Interviewer: The target is an HxlR family transcriptional regulator from Bacteroidota.

Target sequence: MYERKIIPNLNCGLDLIGEVLFGKWKIRLLWFINQGHQRPSELQRKIPDASRRVLNIQLKELEEHELVTRKIFPVVPPKVEYSLTEFGKTLIPVIAQLGHWGDENEAHLRDVILRQLVNPD

Starting minibinder: MSEEEIERLLRKFYRKVERYYKDNPEILRRLDDHMNSIEEYTQEALAQMYDFMWIYPPDEFTEEFEKYI

Modelled complex:
Amino acid sequence: MYERKIIPNLNCGLDLIGEVLFGKWKIRLLWFINQGHQRPSELQRKIPDASRRVLNIQLKELEEHELVTRKIFPVVPPKVEYSLTEFGKTLIPVIAQLGHWGDENEAHLRDVILRQLVNPD
Amino acid sequence: MSEEEIERLLRKFYRKVERYYKDNPEILRRLDDHMNSIEEYTQEALAQMYDFMWIYPPDEFTEEFEKYI
């Protein structure tokens, strides 16, 4: 279980990215927005295991960190769309490399993750 | 889901939003405009209501509407 940080260490790039990407769904949200899934309903459909509440919170945090923007269109029915900022786009290649590493190590990662779910200490 | 089931679900959420925003005539007008714009009770209509409730949440996100999307 991850404990909430009270005062983040901002002296290291890893601590900085840790603050920005902290959240179970944030990497997947950035990835799906990059693929063109912009509506909250589309993002929810791509992440069915996440509650509406958690997705809303994590998208707000991504917005506060200037990785995404939200636009509400004044039409009927109303449209709301998330997009990557120019800053957010620069993070996509890094996320892709993390995904590649995960794919290369899938069997091992599945094993260690599933062990934790069965025997959480 | 059948069109009839989709319509019942949309009216259920219409009533939740209407009750929550009963003292906000602007949001109520937007809700009514949304409901009147529905031409067919399809999965897209559900997605549009989900997005409406994303903008104007009728609760603290405790309702499990996501399971219908």
């Amino acid at each position: 279980m991850y404990e909430r940080k009270i005062i983040p260490n901002l002296n290291c790039g890893l601590d900085l990215i840790g603050e920005v990407l902290f959240g179970k769904w944030k990497i997947r949200l950035l990835w799906f927005i990059n693929q063109g899934h912009q509506r909250p309903s589309e993002l929810q459909r791509k992440i069915p295991d996440a509650s509406r509440r958690v997705l809303n919170i994590q998208l707000k945090e991504l917005e506060e960190h200037e990785l995404v923007t939200r636009k509400i269109f004044p039409v009927v029915p109303p449209k709301v769309e998330y997009s990557l900022t120019e800053f957010g786009k620069t993070l996509i290649p890094v996320i892709a490399q993390l995904g590649h590493w995960g794919d290369e190590n899938e069997a091992h990662l599945r094993d260690v993750i599933l062990r934790q779910l069965v025997n959480p200490d | 889901m059948s069109e009839e089931e989709i319509e019942r679900l949309l009216r259920k959420f219409y009533r939740k939003v209407e009750r929550y925003y009963k003292d906000n005539p602007e949001i109520l007008r937007r809700l009514d405009d949304h409901m009147n714009s529905i031409e067919e009770y399809t999965q897209e209509a559900l997605a549009q209501m989900y997005d409406f409730m994303w903008i104007y949440p009728p609760d603290e996100f405790t309702e499990e509407f996501e399971k219908y999307i």

Designer: All structures and binding outcomes here come from computation, not measurement.

Interviewer: Binder M53 grazes target R52, and binder D59 forms a salt bridge with it. Would M53R+D59S strengthen the grip?

Designer: No, the predicted grip is far weaker, with no reliable placement on the target. Removing an acid and adding a positive charge beside an arginine probably turns attraction into repulsion.

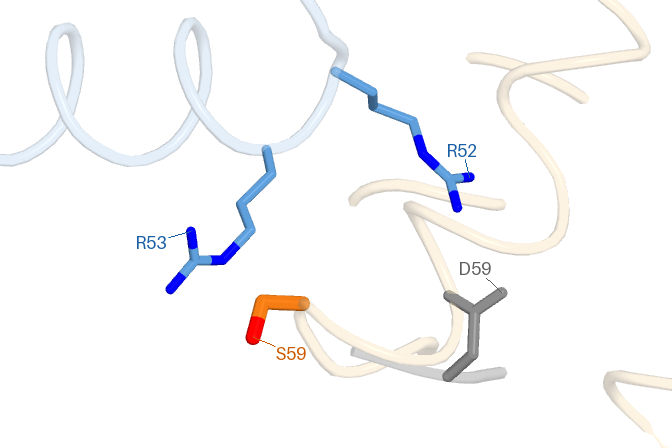
D59S near target R52 and R53, overlaid on the earlier pose, with the old side chain gray, the new one orange and target residues blue. Dashes in these pictures mark polar contacts in a single prediction; the discussion ignores those that don't recur across predictions.

Interviewer: Binder F52 rests on target P78, and E66 on target Q44 and S51. Would you expect F52I+E66V to destabilise the complex?

Designer: Yes, it is likely much less stable. The isoleucine still meets P78, but the valine loses S51, and binder F61 leaves target R52 and R53. Shorter, branched side chains may fit this surface poorly.

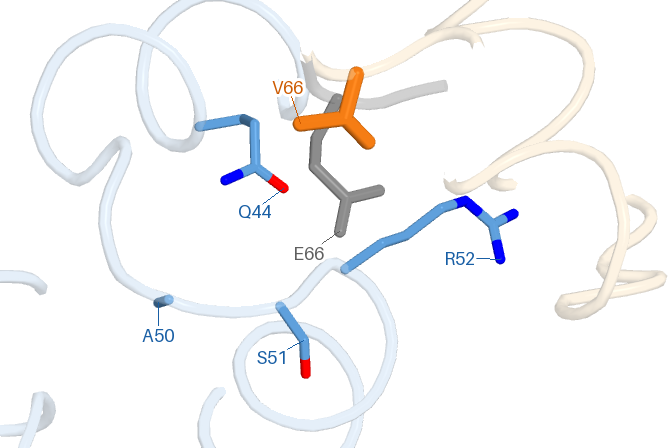
E66V with target Q44, S51 and R52.

Interviewer: Binder D51 pairs with target R39, hydrogen-bonds to S41 and touches V80. Binder I55 sits against target I72, P78 and V80. What's your estimate for D51N+I55M?

Designer: It weakens binding greatly, by this estimate, and leaves the pose uncertain. Asparagine lacks the charge for R39, and flexible methionine may fill the hydrophobic patch less snugly. Either could be responsible.

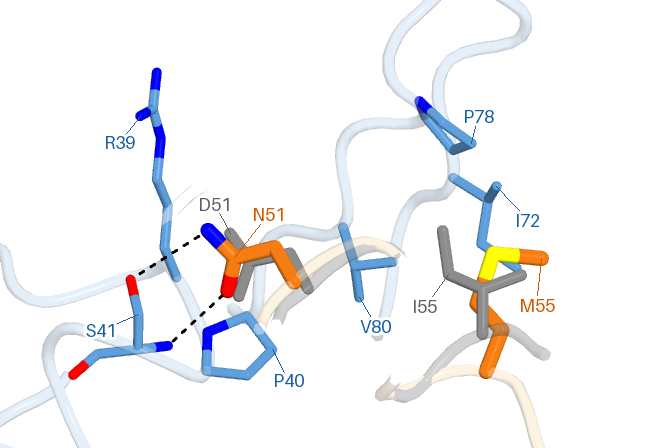
D51N+I55M with target R39, S41, I72, P78 and V80.

Interviewer: Binder E44 also pairs with target R39. Binder W54 nestles among target P40, R52, L55, N56, L59 and Y82, hydrogen-bonding to that tyrosine. What's the effect of E44A+W54F?

Designer: Negative, and heavily so in the prediction. Alanine gives up the salt bridge, and the pose shifts. Phenylalanine keeps the same neighbours but has no ring NH for Y82, so hydrophobic contact alone may be insufficient.

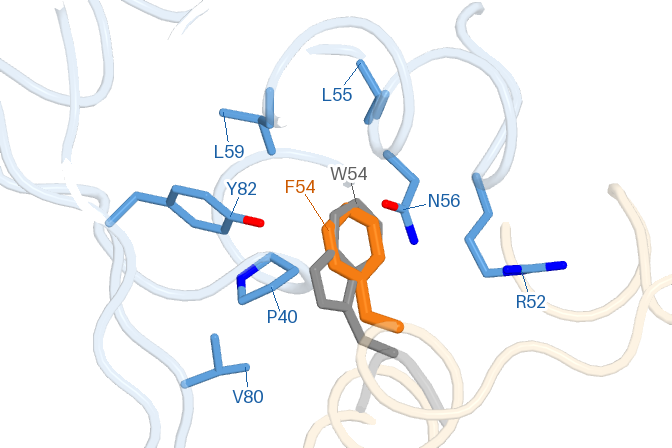
W54F with target P40, L55, L59 and Y82.

Interviewer: Binder Y50 lies against target P40, S41, Q44 and R52, with a hydrogen bond to Q44, while E60 brushes target R53. Explain what Y50S+E60D does.

Designer: It severely impairs predicted binding, and no trustworthy pose emerges. I suspect the missing ring, since serine cannot cover that surface, though the swaps aren't separated.

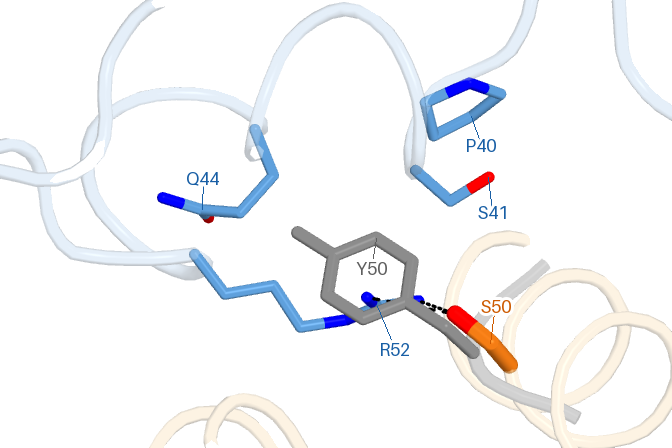
Y50S with target P40, S41, Q44 and R52.

Interviewer: Binder H34 touches target P77, and D51 holds target R39 and S41. Would H34F+D51E tighten the grip?

Designer: No, the modelled grip weakens sharply. Phenylalanine adds target P78, and glutamate still pairs with R39, but loses the bond to the S41 backbone. The salt bridges from binder E44 and D59 also go. The longer acid may upset the polar network.

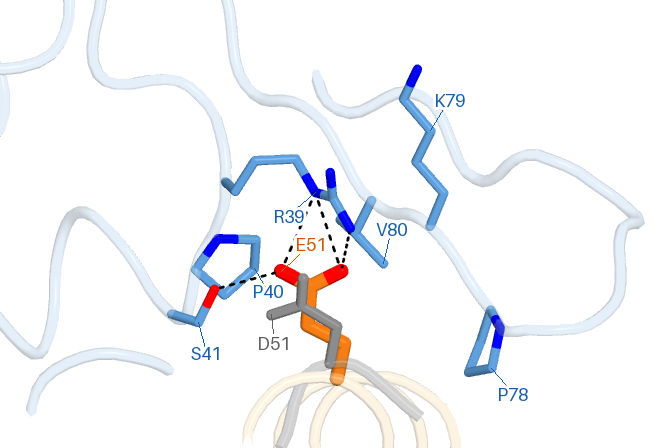
D51E with target R39, P40 and S41.

Interviewer: Binder I55 covers the hydrophobic patch around target I72, and F61 leans on target R52, R53 and N56. Would I55S+F61V destabilise the complex?

Designer: Yes, probably severely, and the binder has no convincing placement. Serine is small and polar for that patch, while valine lacks a flat face to lay against arginines.

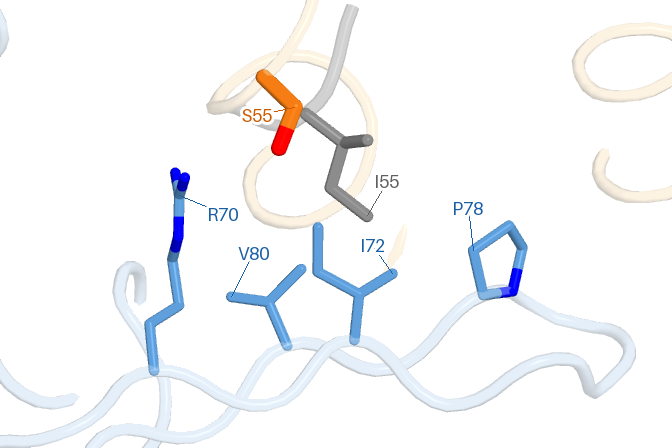
I55S with target I72, P78 and V80.

Interviewer: Binder E44 bridges to target R39, and A47 lightly touches target R39, S41 and R45. Does E44D+A47V strengthen, weaken or preserve binding?

Designer: Weakens it greatly, by this estimate, with no dependable pose. Aspartate may fall short of R39, and valine may crowd a tight spot. Both also suit a helix less well.

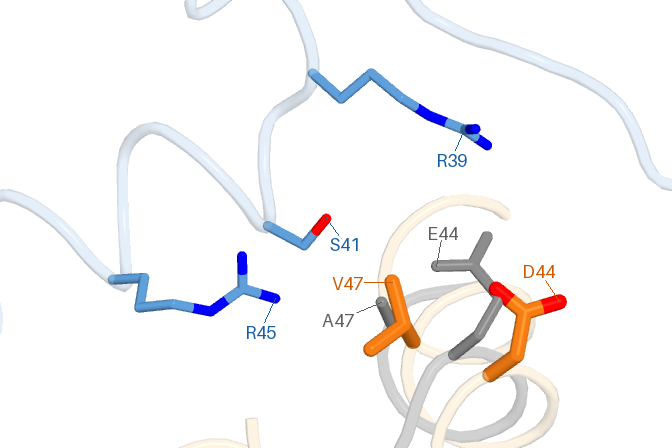
E44D+A47V with target R39, S41 and R45.

Interviewer: Binder Q43 has no lasting target contact, and E63 only skims target R52. Q43K+E63D?

Designer: Positive, as predicted, so this variant becomes the baseline. D63 takes over the R52 salt bridge from binder D59, binder E66 gains a hydrogen bond to the R52 backbone, and K43 grazes target R45. The shorter acid may settle the binder's loop around R52, though lysine could contribute too.

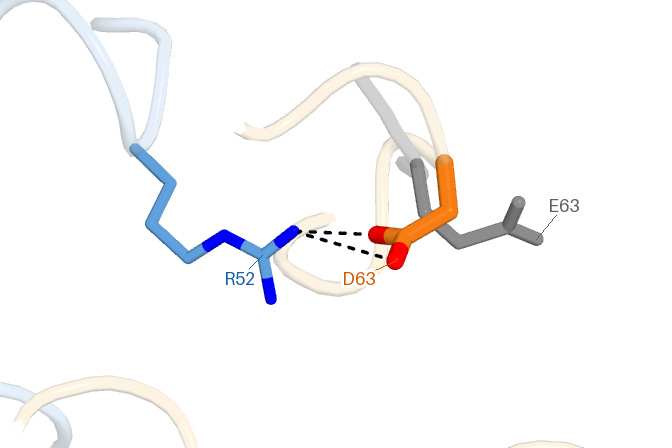
E63D with target R52.

Interviewer: Binder D51 engages target R39, S41 and V80, and F61 meets target R52, R53 and N56. Explain what D51T+F61Y does.

Designer: It badly impairs modelled binding. Threonine touches target K79 and V80 but abandons R39 and S41, while tyrosine loses N56. Together with the asparagine and glutamate variants, this suggests position 51 needs both aspartate's charge and its length.

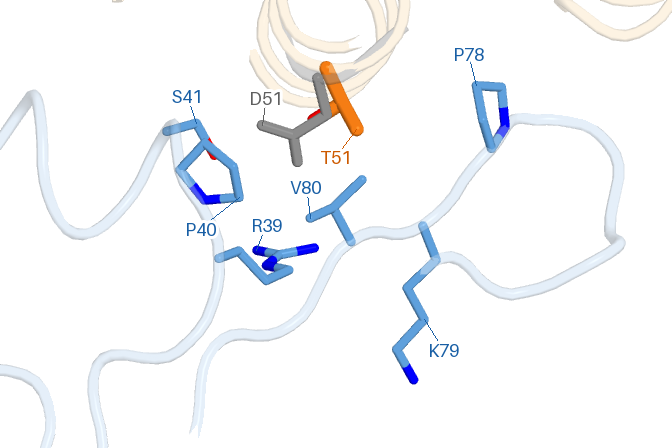
D51T with target R39, S41, K79 and V80.

Interviewer: Binder S37 just reaches target V76 and P77, while T62 has no stable contact. Would S37W+T62E strengthen the grip?

Designer: No, the predicted grip is much weaker. Tryptophan does settle onto V76 and P77, and the glutamate finds no partner. But binder D33 leaves V76, D51 loses a hydrogen bond to target S41, and F61 leaves target R52. The bulky ring may nudge the binder out of register.

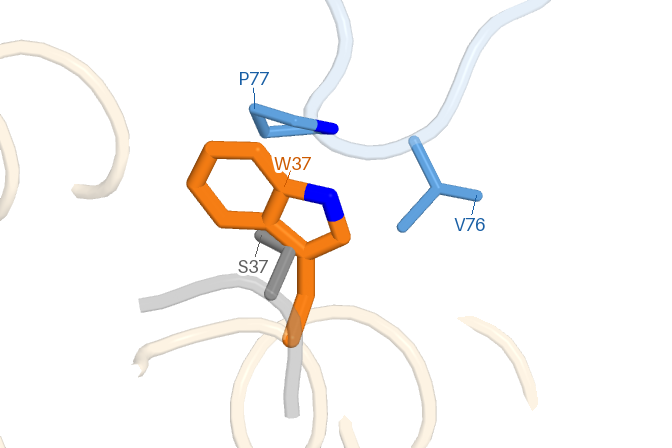
S37W with target V76 and P77.

Interviewer: Binder W54 fills the pocket by target L55 and Y82, and D63 pairs with target R52. Would you expect W54Y+D63Y to destabilise the complex?

Designer: Yes, by a wide predicted margin. Y54 bonds to the R52 backbone but loses L55 and Y82, and Y63 makes no lasting contact. As with phenylalanine, a smaller ring seems a poor substitute for tryptophan, although the lost salt bridge may also matter.

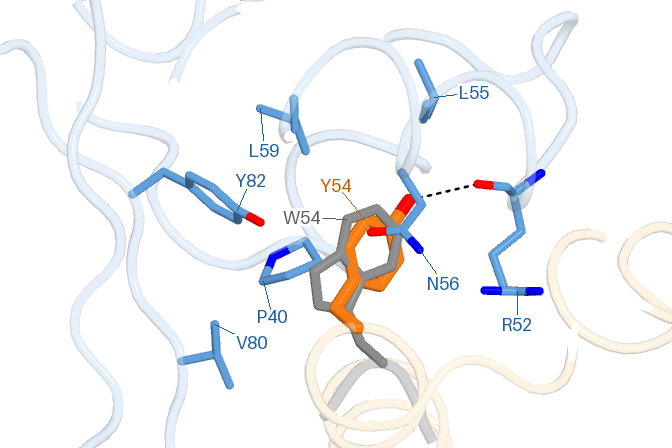
W54Y with target R52, L55, L59 and Y82.

Interviewer: Binder E60 brushes target R53. E66 lies along target Q44, S51 and R52, bonding to that arginine's backbone. Your estimate for E60R+E66G?

Designer: Much weaker binding, by this estimate. Neither new residue holds the target, and binder Y50 loses target R52. Removing acids and adding arginine probably suits this positive surface badly, and glycine may loosen the loop.

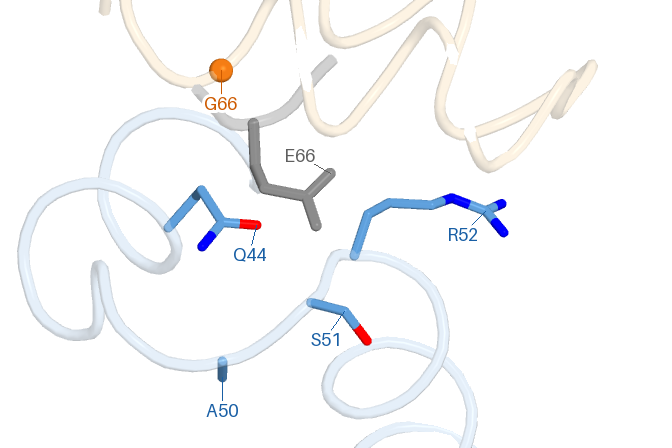
E66G with target Q44, S51 and R52.

Interviewer: Binder A47 skims target R39, S41 and R45. I69 touches target S41 and Q44, and its backbone bonds to R45. What's the effect of A47G+I69L?

Designer: Neutral, roughly, in the prediction, so the baseline stays. Glycine still grazes S41 and R45, and leucine rests against R45 in place of the hydrogen bond. Position 47 seems to tolerate shrinking, and the chain's end a similar hydrophobic residue.

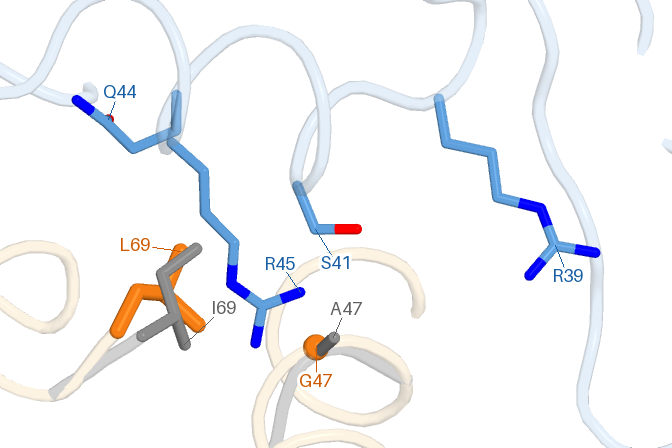
A47G+I69L with target R39, S41, Q44 and R45.

Interviewer: Binder W54 occupies the pocket by target L59 and Y82, with I55 next door on target I72, P78 and V80. Explain what W54D+I55F does.

Designer: It drastically impairs predicted binding, leaving no credible pose. Aspartate would put a charge in a largely hydrophobic pocket without filling it, and phenylalanine may be the wrong shape for isoleucine's spot.

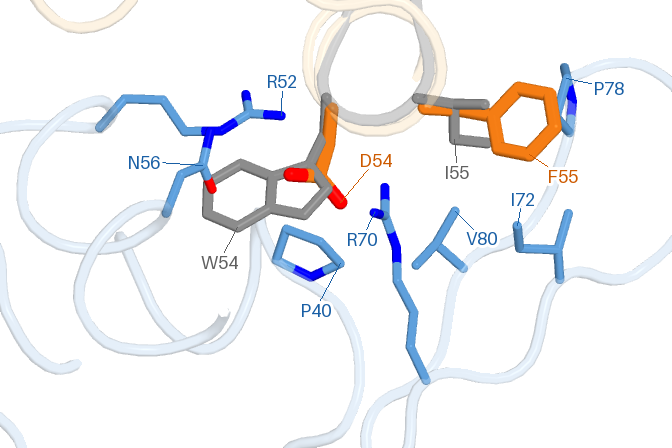
W54D+I55F with target P40, R52, I72, P78 and V80.

Interviewer: Binder D33 touches target V76, and Y50 covers target P40, S41, Q44 and R52. Would D33S+Y50W improve the grip?

Designer: No, the computed grip is far weaker, and the placement is unresolved. Tryptophan is bulkier and lacks tyrosine's hydroxyl. Alongside the serine variant, that hints at a site suited to tyrosine, though each had a second swap.

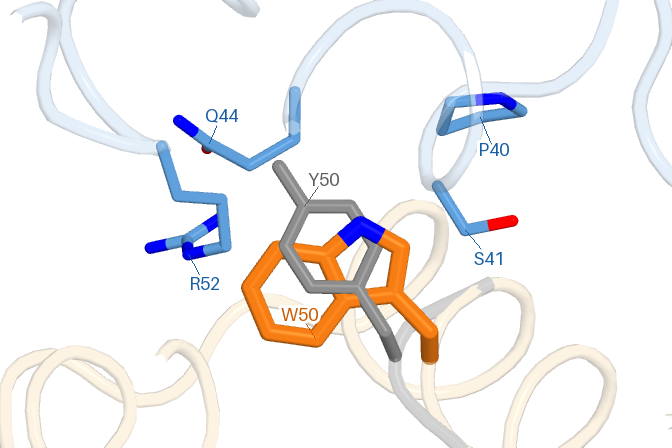
Y50W with target P40, S41, Q44 and R52.

Interviewer: Binder Y14, in the first helix, and R30, in the second, have no steady hold on the target. Would Y14K+R30K destabilise the complex?

Designer: No, the complex is likely stabilised, and this becomes the baseline. Neither lysine holds the target, so their contacts don't explain the gain. An effect on the binder's own fold is possible.

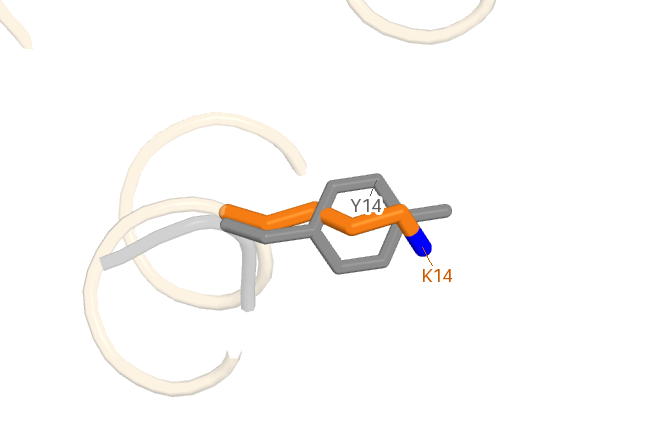
Y14K, with no target residue close enough to draw.

Interviewer: Binder D33 rests on target V76, and Q48 on target P77. What's your best estimate for D33P+Q48E?

Designer: It weakens binding substantially, by this estimate. Proline loses V76, glutamate only grazes target R39 and P77, and binder H34 slips off P77. Proline may distort the second helix, pulling it from that target loop.

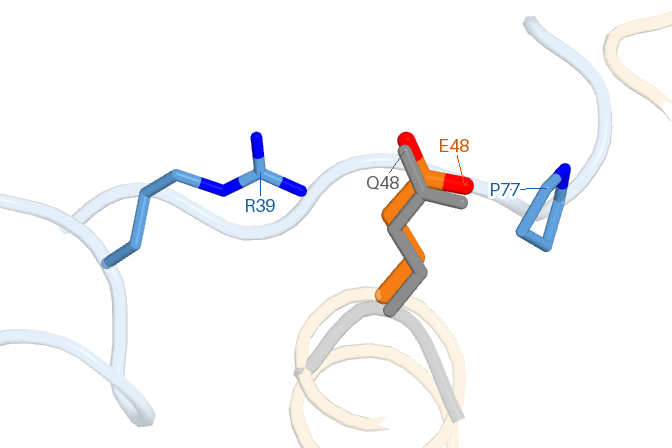
Q48E with target R39 and P77.

Interviewer: Binder D63 forms a salt bridge with target R52, which F65 lightly touches. D63R+F65Q?

Designer: Negative, strongly so in the prediction, with no reliable pose. Reversing the charge probably repels R52, and losing phenylalanine may unsettle the binder's loop.

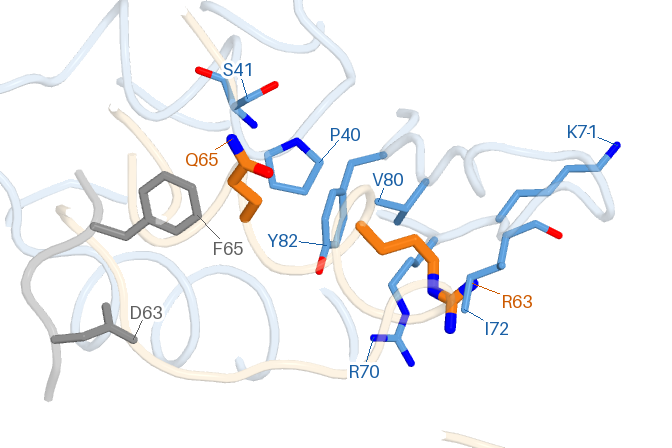
D63R+F65Q overlaid on the earlier pose, with target P40, S41, R70, I72 and Y82.

Interviewer: Which design comes out best overall?

Designer: The one carrying Y14K+R30K+Q43K+E63D. It is predicted to bind better than the start, with a confidently modelled interface in which binder E60 also forms a salt bridge with target R53.

Final sequence: MSEEEIERLLRKFKRKVERYYKDNPEILRKLDDHMNSIEEYTKEALAQMYDFMWIYPPDEFTDEFEKYI

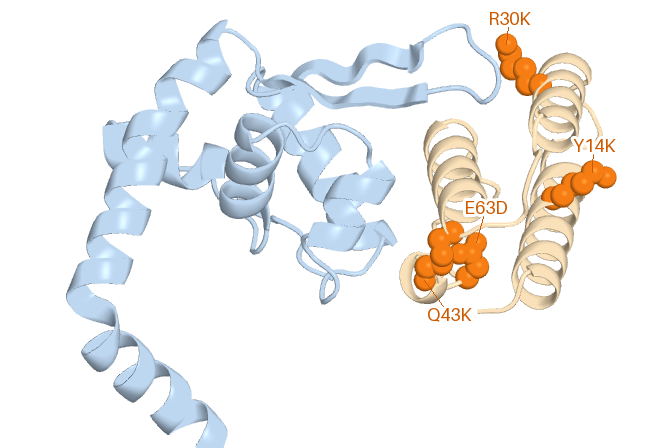
The final complex, with the target pale blue, the binder pale orange and the changed side chains as orange spheres.

Interviewer: What does this target want from a binder?

Designer: The swaps come in pairs, so individual preferences are inferences. The predictions favor a core on the binder's third helix: W54 in the pocket with its bond to target Y82, Y50 against target P40 and Q44, and hydrophobic F52 and I55 at the patch around target P78.

Around that core, they favor acids of the right length: E44 and D51 for target R39, with D51 also holding S41, then D63 and E66 at target R52, and E60 near R53. Binder F61 supplies an aromatic face for those last arginines.

They disfavor resizing the core rings, removing those acids or putting arginine near target R52 and R53. Extra bulk at binder positions 37 and 47 and proline in the second helix also look risky, even where a swap gains a contact of its own.